The target was the UPF0235 protein EDC27_0643, from Syntrophobacteraceae.

Target sequence: MIRHKRDGMELGPKDSSSFLRSHPEGVTVTVRVQPNARRTELAGVQQGALKIKVCAPPLEGAANRECVRFLADLAGTSKSRVRVLQGNKSRNKVILIRGTTAERLMAVFQTLGFGEGRHSPTSNGS

Starting minibinder: LLELVEEYFERAIDLSEAEAQFRRQLINIYRLVRRSVVEGSGELDAQMFRMLMNYIFIKIRNNRREIRELRRLGRRIEREMRRLQ

The two are predicted to dock like this:
Amino acid sequence: MIRHKRDGMELGPKDSSSFLRSHPEGVTVTVRVQPNARRTELAGVQQGALKIKVCAPPLEGAANRECVRFLADLAGTSKSRVRVLQGNKSRNKVILIRGTTAERLMAVFQTLGFGEGRHSPTSNGS
Amino acid sequence: LLELVEEYFERAIDLSEAEAQFRRQLINIYRLVRRSVVEGSGELDAQMFRMLMNYIFIKIRNNRREIRELRRLGRRIEREMRRLQ
């Protein structure tokens, strides 16, 4: 009777993908932006968000444009395929990247050392 | 193909200077790319390879001449990877 998909679960405990979600047009990335950096760069993962330092003042439009530019460059696509969906006035943003998948982008971030499932905090030591 | 990969990552490591995090990232990327070439695993596709090469480019932007050469080498590898897909 108790058979089911207890392990099946909607396919798994997803503690590893909290900052990436599939979207009909591609993938959304939950990011936390740090303005006023000397260089724009990935800065880790914290509390389910990808941290991005941006070389831009903390003015809403400047930080958004730099974050979009950075993600477009990383993804190898045009800025018009990257768009802020939520958080235009917040350091916490949800950004759509068209033309790729959550699986592929997570594999990229895991290779770079930014994957939550792989370096899930310390139960794996980091 | 493997020779192009080895040349690419030797040059990229030289350009990383002493930034420890970036050197670790380069080693991780190198291992993945080498494994894909040597073992033929399907874990690395051309789009993923491009994203990783773009990341390396973003991190190495201070030497314009060597950056152009590294970029050209990376594109050659990408074309070969795409042909194998």

Every structure and binding effect we will discuss was predicted by computer, and none was measured.

## Variant 1

We begin with two replacements in the binder, Y8→F in helix 1 and E43→D in a loop. Neither original residue had a steady contact with the target.

The result was a predicted gain, and this variant became the parent sequence. The new residues also stayed off the target, while binder L32 loosened against target T111, so the contacts did not explain the gain.

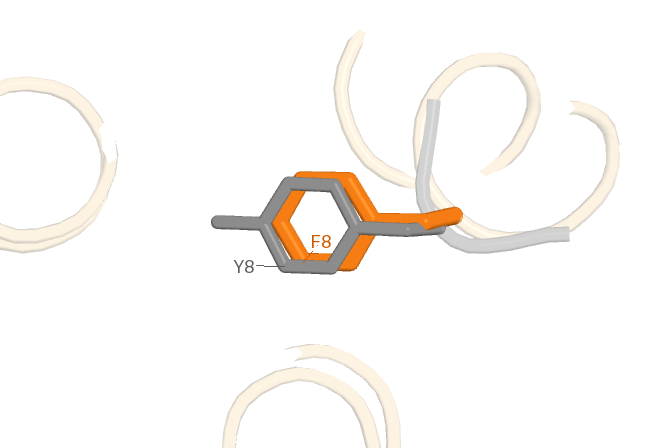
Y8→F, with the old side chain gray and the new one orange; target residues, blue in other close-ups, are too distant to appear. Each close-up shows one of several predicted models, with close polar atoms joined by dashes; some don't hold up in repeat predictions, and the text doesn't count them.

## Variant 2

Next came E19→D and D45→W in loops, with Y55→M in helix 3. E19 had no steady partner, but D45 formed a salt bridge with target R104, and Y55 lay against target L42, L74 and L112.

This brought a large predicted loss, with no reliable bound arrangement. Removing a charge pair and an aromatic ring together probably cost too much.

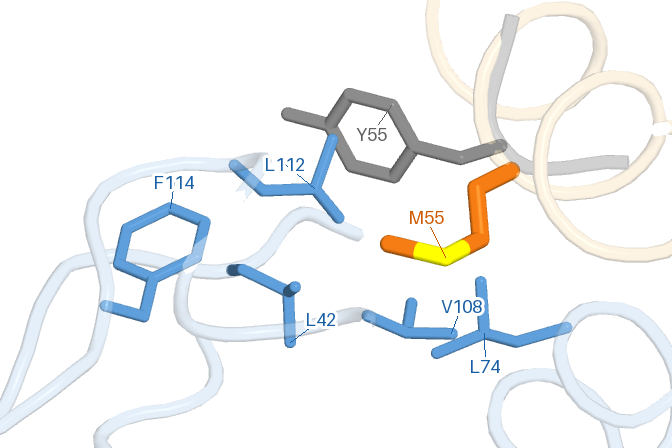
Y55→M, laid onto the parent's pose, near target L42, L74 and L112.

## Variant 3

Now consider Q25→Y in helix 2 and Q47→Y in helix 3. Q25 hydrogen-bonded to the backbone of target L112, and Q47 to target R104.

The predicted loss was large, and the binder could not be placed with confidence. One or both rings may have been too bulky for these sites.

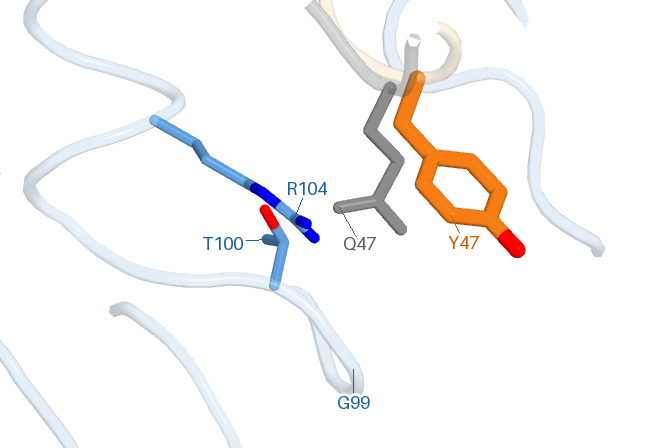
Q47→Y beside target G99, T100 and R104.

## Variant 4

V5→I in helix 1 and E17→R in a loop changed two residues without lasting target contacts.

Predicted binding was about the same, so neither replacement was kept here. The new side chains did not engage the target either.

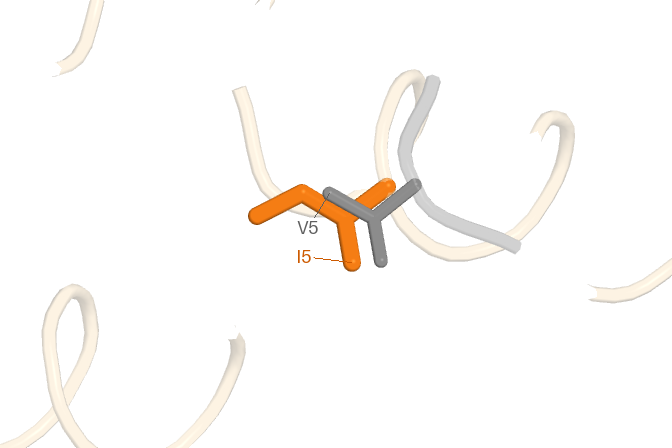
V5→I, with no target residue close enough to draw.

## Variant 5

Here E19→P, at a loop position with no steady contact, joined Y55→F and I58→S in helix 3. Y55 touched three target leucines, and I58 rested on target F70, D73 and L74.

A predicted loss followed. P19 made no contact, F55 kept target L42 and L112 but lost L74, and S58 only grazed target R39 and F70. Two hydrogen bonds to the target backbone also disappeared. The likeliest cause, though not isolated, was that small, polar serine left a hydrophobic patch uncovered.

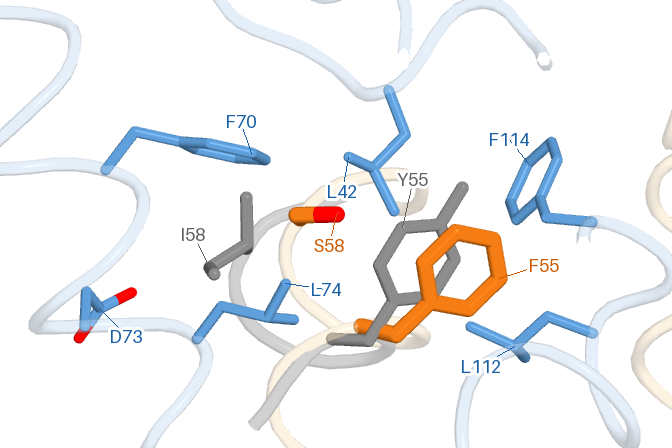
Y55→F and I58→S among target L42, F70, D73, L74 and L112.

## Variant 6

This variant combined F9→L, off the interface in helix 1, with Q47→I and N54→R in helix 3. Q47 hydrogen-bonded to target R104, and N54 to the backbone of target D73 and L74.

The prediction hardly moved, and the parent sequence stayed. I47 still leaned on target R104, without the hydrogen bond. R54 kept the backbone bond to target D73 and added a salt bridge to it, perhaps offsetting the bonds given up.

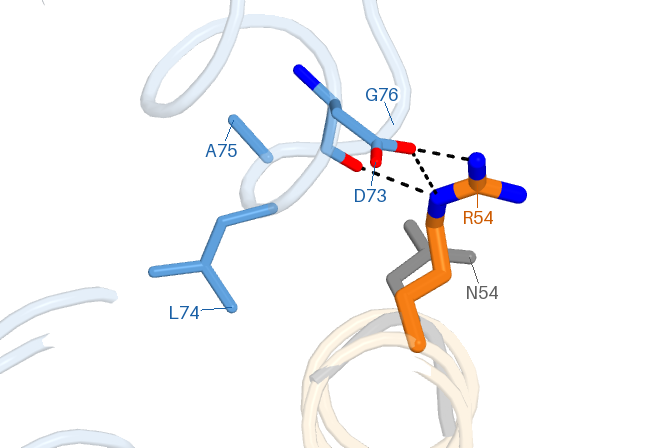
N54→R beside target D73, L74, A75 and G76.

## Variant 7

E17→R returned, now with S36→A in helix 2 and I60→L in helix 3. None of the old residues held on to the target.

Together they gave a predicted gain and entered the parent sequence. No new contact at these positions accounted for it. Alanine and leucine favor helices more than serine and isoleucine do, so a steadier fold was one possibility.

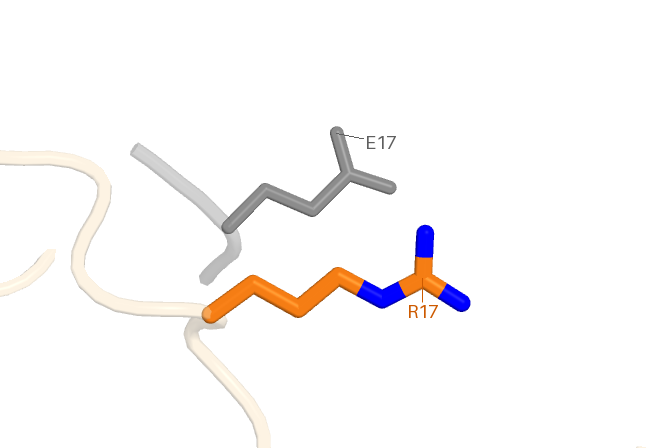
E17→R, with no target residue within drawing range.

## Variant 8

Now take Y55→K and I58→Y in helix 3, with R61→Y in the following loop. Y55 touched target L42, L74, L112 and F114, I58 covered target F70, D73 and L74, and R61 lay against the similarly charged target R39.

The outcome was a large predicted loss, and no dependable complex emerged. Placing lysine's charge among hydrophobic side chains was a plausible cause, although either new tyrosine could have contributed.

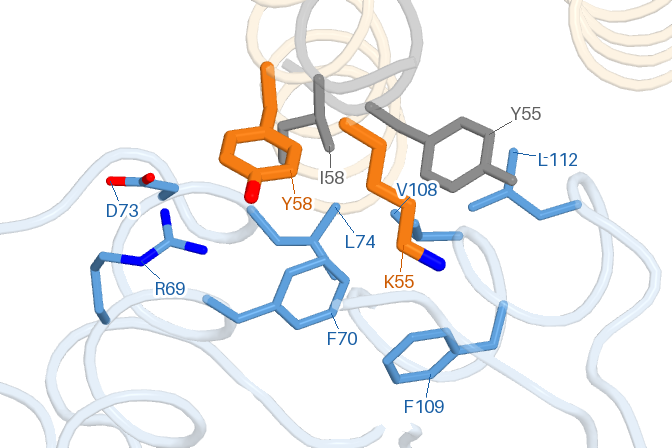
I58→Y and Y55→K, laid onto the parent's pose, near target F70, D73, L74 and L112.

## Variant 9

N54→F and K59→Y in helix 3 accompanied R61→A in the loop. N54 bonded to the backbone of target D73 and L74, K59 brushed target E41, and R61 touched target R39.

This combination produced a large predicted loss. F54 lay against target F70, D73 and L74, but its ring could not supply asparagine's hydrogen bonds, which may have mattered. Y59 only skimmed target E41 and L42, A61 had no partner, and binder N28 and Q47 each lost a hydrogen bond.

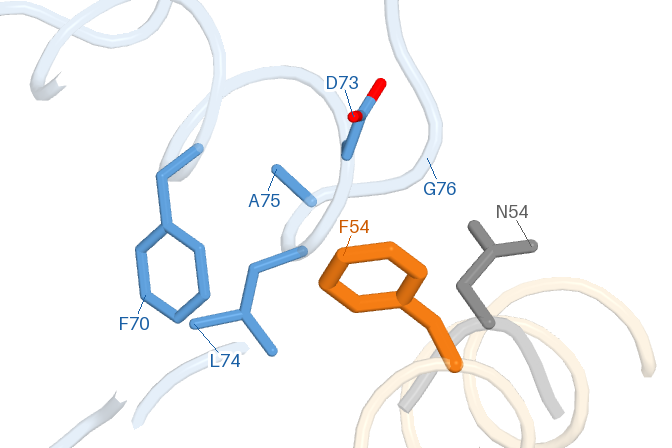
N54→F near target F70, D73 and L74.

## Variant 10

What about D45→S in the loop and K59→L in helix 3? D45 paired with the positive charge of target R104, while K59 lightly touched the negative target E41.

The answer was a large predicted loss. S45 scarcely reached target R104, and L59 made only glancing contact with target R39, T40 and E41. Removing complementary charges probably hurt, and a new salt bridge from binder E19 to target R39 did not compensate.

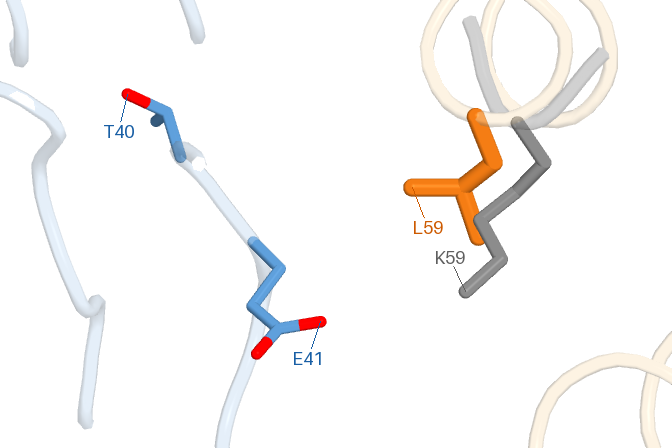
K59→L beside target T40 and E41.

## Variant 11

The loop replacement D45→A came with Q47→L and M48→S in helix 3. All three old residues contacted target R104. Q47 also bonded to the backbone of target G99, and M48 covered target A107 and V108.

They gave a large predicted loss. A45 made no salt bridge, L47 touched target R104 without hydrogen bonding, and S48 hardly reached target R104 and V108. This region had apparently lost both charge pairing and hydrophobic cover.

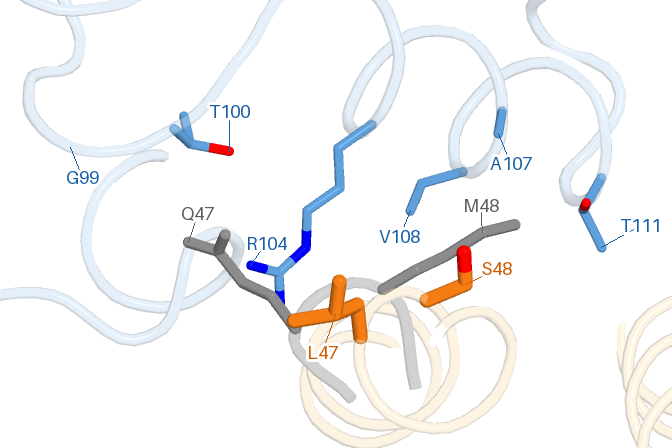
Q47→L and M48→S near target G99, R104, A107 and V108.

## Variant 12

Let us turn to helix 2, with I29→T and L32→F. I29 rested on target L112, while L32 only brushed target T111.

Predicted binding was essentially unchanged, and the pair was not kept. T29 made faint contact with target T111 and L112, whereas F32 settled against T111. Closer packing at one position may have balanced looser packing at the other.

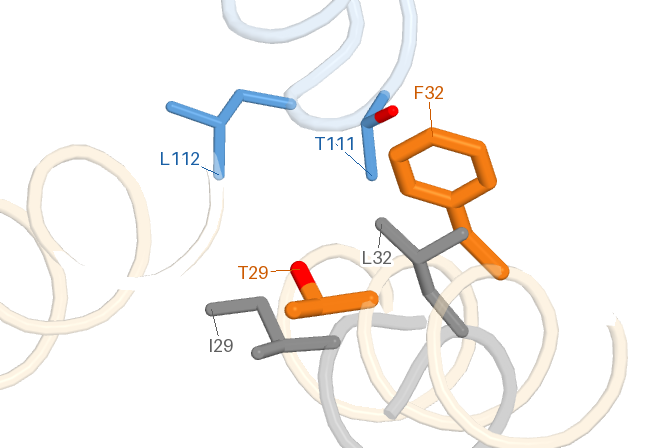
I29→T and L32→F beside target T111 and L112.

## Variant 13

Q25→A and L32→T in helix 2 were joined by Y55→F in helix 3. Q25 bonded to the backbone of target L112, L32 grazed target T111, and Y55 sat among target L42, L74, L112 and F114.

There was no clear predicted gain or loss, and the parent sequence stood. A25 still touched target L112, T32 remained marginal, and F55 kept all four neighbors. This suggested that glutamine's hydrogen bond and tyrosine's hydroxyl were both dispensable here.

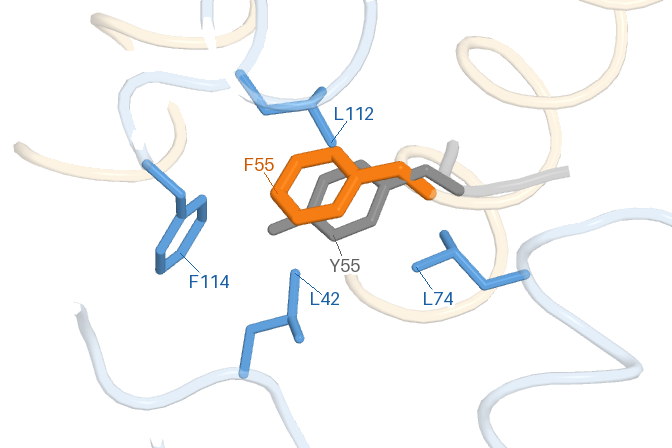
Y55→F among target L42, L74, L112 and F114.

## Variant 14

The next set was N28→Y in helix 2, with M51→Q and Y55→I in helix 3. N28 bonded to the backbone of target T111, M51 nestled among target A75, T100, R104, L105 and V108, and Y55 occupied the target's leucine patch.

A large predicted loss left no trustworthy pose to inspect. A polar amide in methionine's largely hydrophobic site, a missing ring and a lost backbone bond could each have played a part.

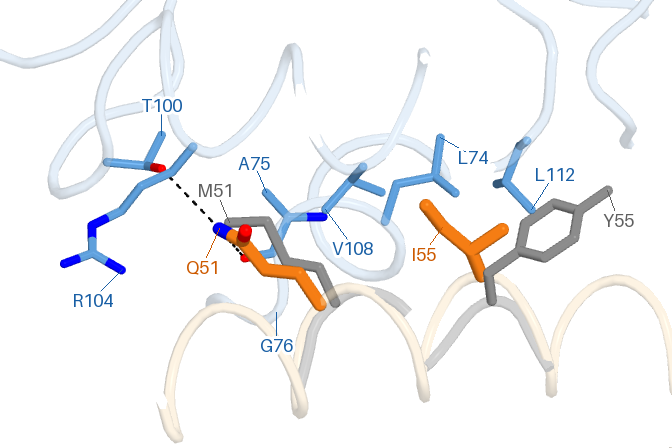
M51→Q and Y55→I near target L74, A75, T100, V108 and L112.

## Variant 15

Q25→R in helix 2 and N54→Q in helix 3 changed two residues that bonded to the target backbone, the first at L112 and the second at D73 and L74.

The predicted loss was large. R25 nevertheless kept its bond and reached target F114, while Q54 bonded to target D73 but no longer to L74. Binder Y55 lost target L74, and binder N28 lost its bond to target T111. The longer side chains may have shifted the neighboring fit, although length alone was insufficient as an explanation, since R54 had been tolerated.

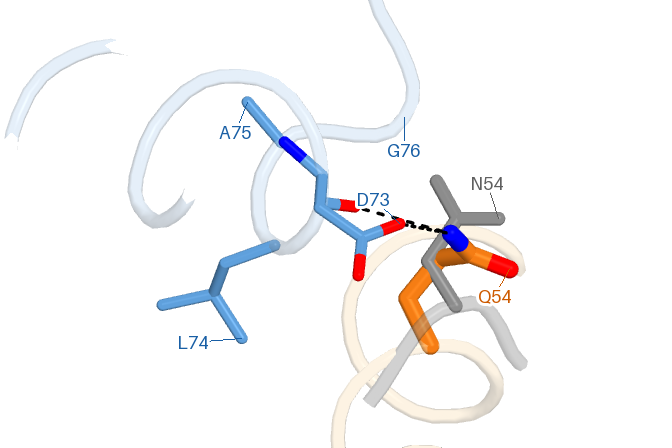
N54→Q beside target D73, L74, A75 and G76.

## Variant 16

Here the replacements were G42→K in a loop, A46→P at the start of helix 3, and I67→R in helix 4. None of the original residues touched the target steadily.

A predicted gain made this the new parent sequence. All three positions remained off the interface, so any explanation was indirect. Proline can suit the first turn of a helix, and it may have steadied the neighboring binder residues D45 and Q47, but its effect was not isolated.

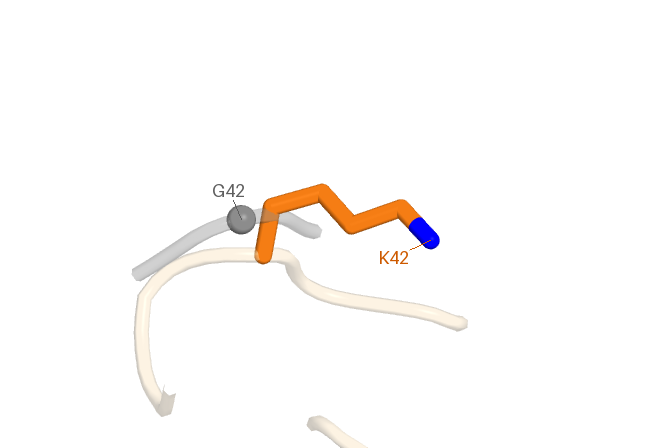
G42→K, with no target residue near enough to show.

## Variant 17

L1→S, at the binder's free end, came with Q47→E and I58→L in helix 3. Q47 hydrogen-bonded to target R104, and I58 lay on target F70, D73 and L74.

The prediction stayed level, and nothing was carried forward. E47 touched target R104 without forming a salt bridge. L58 preserved all three contacts, suggesting that a similarly sized hydrophobic residue served equally well.

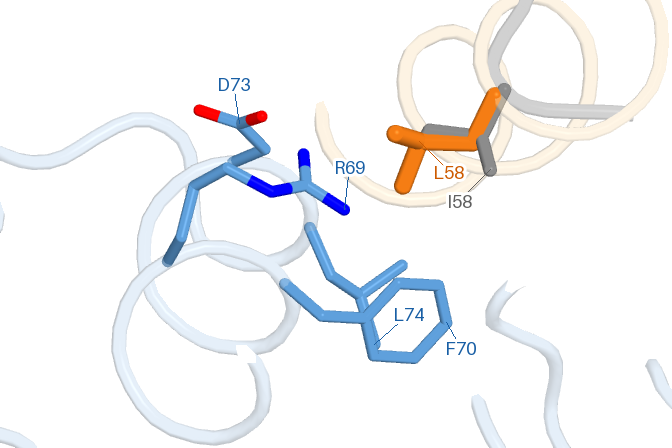
I58→L near target R69, F70, D73 and L74.

## Variant 18

Consider M51→W and Y55→M, a turn apart in helix 3. M51 contacted target A75, T100, R104, L105 and V108, and Y55 contacted target L42, L74 and L112.

The pair caused a large predicted loss. W51 gained target L74 but lost T100 and R104, while M55 kept the leucines and added target F109. Binder K59 lost its salt bridge to target E41. Both new residues were hydrophobic, so shape probably mattered too.

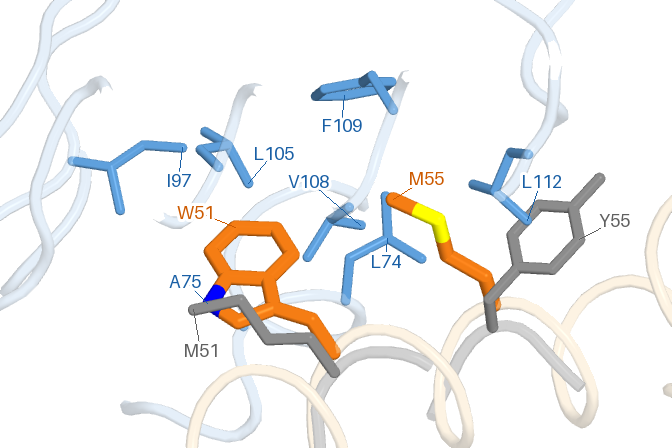
M51→W and Y55→M among target L74, A75, L105, V108, F109 and L112.

## Variant 19

Q21→W and Q25→V in helix 2 accompanied K59→F in helix 3. Q21 skimmed target F114, Q25 bonded to the backbone of target L112, and K59 formed a salt bridge with target E41, close to target R39.

This gave a large predicted loss. W21 found no steady partner, V25 touched target L112 without bonding, and F59 rested against target E41. Binder N28 and I29 also lost contacts. Since A25 had been tolerated, the missing salt bridge or a disturbed helix 2 seemed likelier causes than glutamine's lost bond.

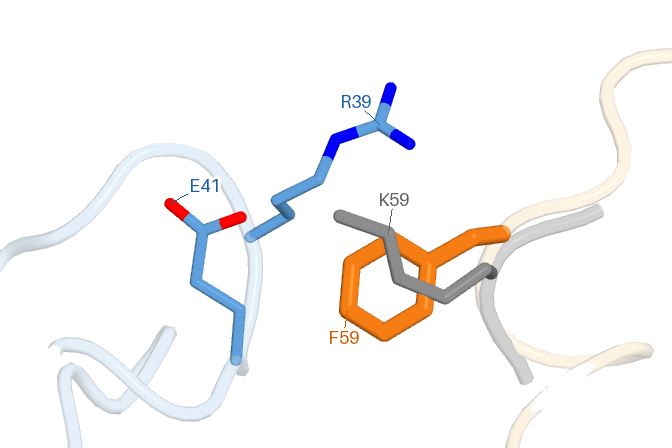
K59→F beside target R39 and E41.

## The resulting design

The best design was variant 16, a large predicted gain over the start. It carried Y8→F, E17→R, S36→A, G42→K, E43→D, A46→P, I60→L and I67→R, none of which steadily contacted the target.

Final sequence: LLELVEEFFERAIDLSRAEAQFRRQLINIYRLVRRAVVEGSKDLDPQMFRMLMNYIFIKLRNNRRERRELRRLGRRIEREMRRLQ

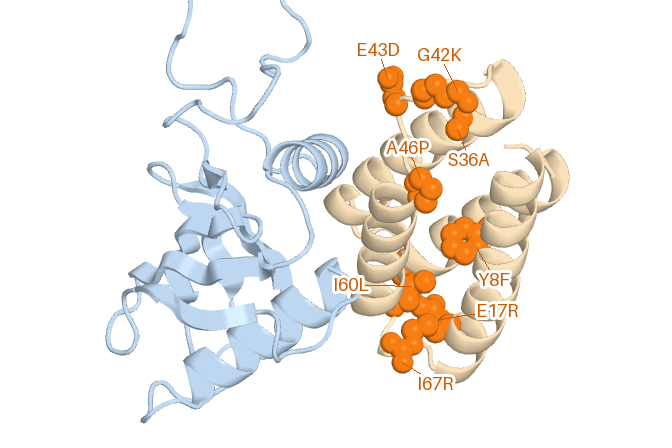
The whole final complex, with the target pale blue, the binder pale orange, and side chains that differ from the start as orange spheres.

So what did this target want? The predictions favored a hydrophobic face on binder helix 3, with M48, M51 and L52 around target V108, tyrosine or phenylalanine at 55 against the target's leucines, and isoleucine or leucine at 58 over target F70 and L74.

Around that face, they favored an acidic binder residue at 45 for target R104, a basic one at 59 for target E41, and hydrogen-bond donors at 28 and 54 for the target backbone. Binder position 25 tolerated alanine, and 47 tolerated isoleucine or glutamate.

Because replacements came in groups, these preferences remained inferences. The predictions argued against putting polar residues into the hydrophobic face, removing the flanking charge pairs, or introducing bulky rings at binder positions 25, 47, 51 and 54. They favored preserving that interface and refining the scaffold behind it.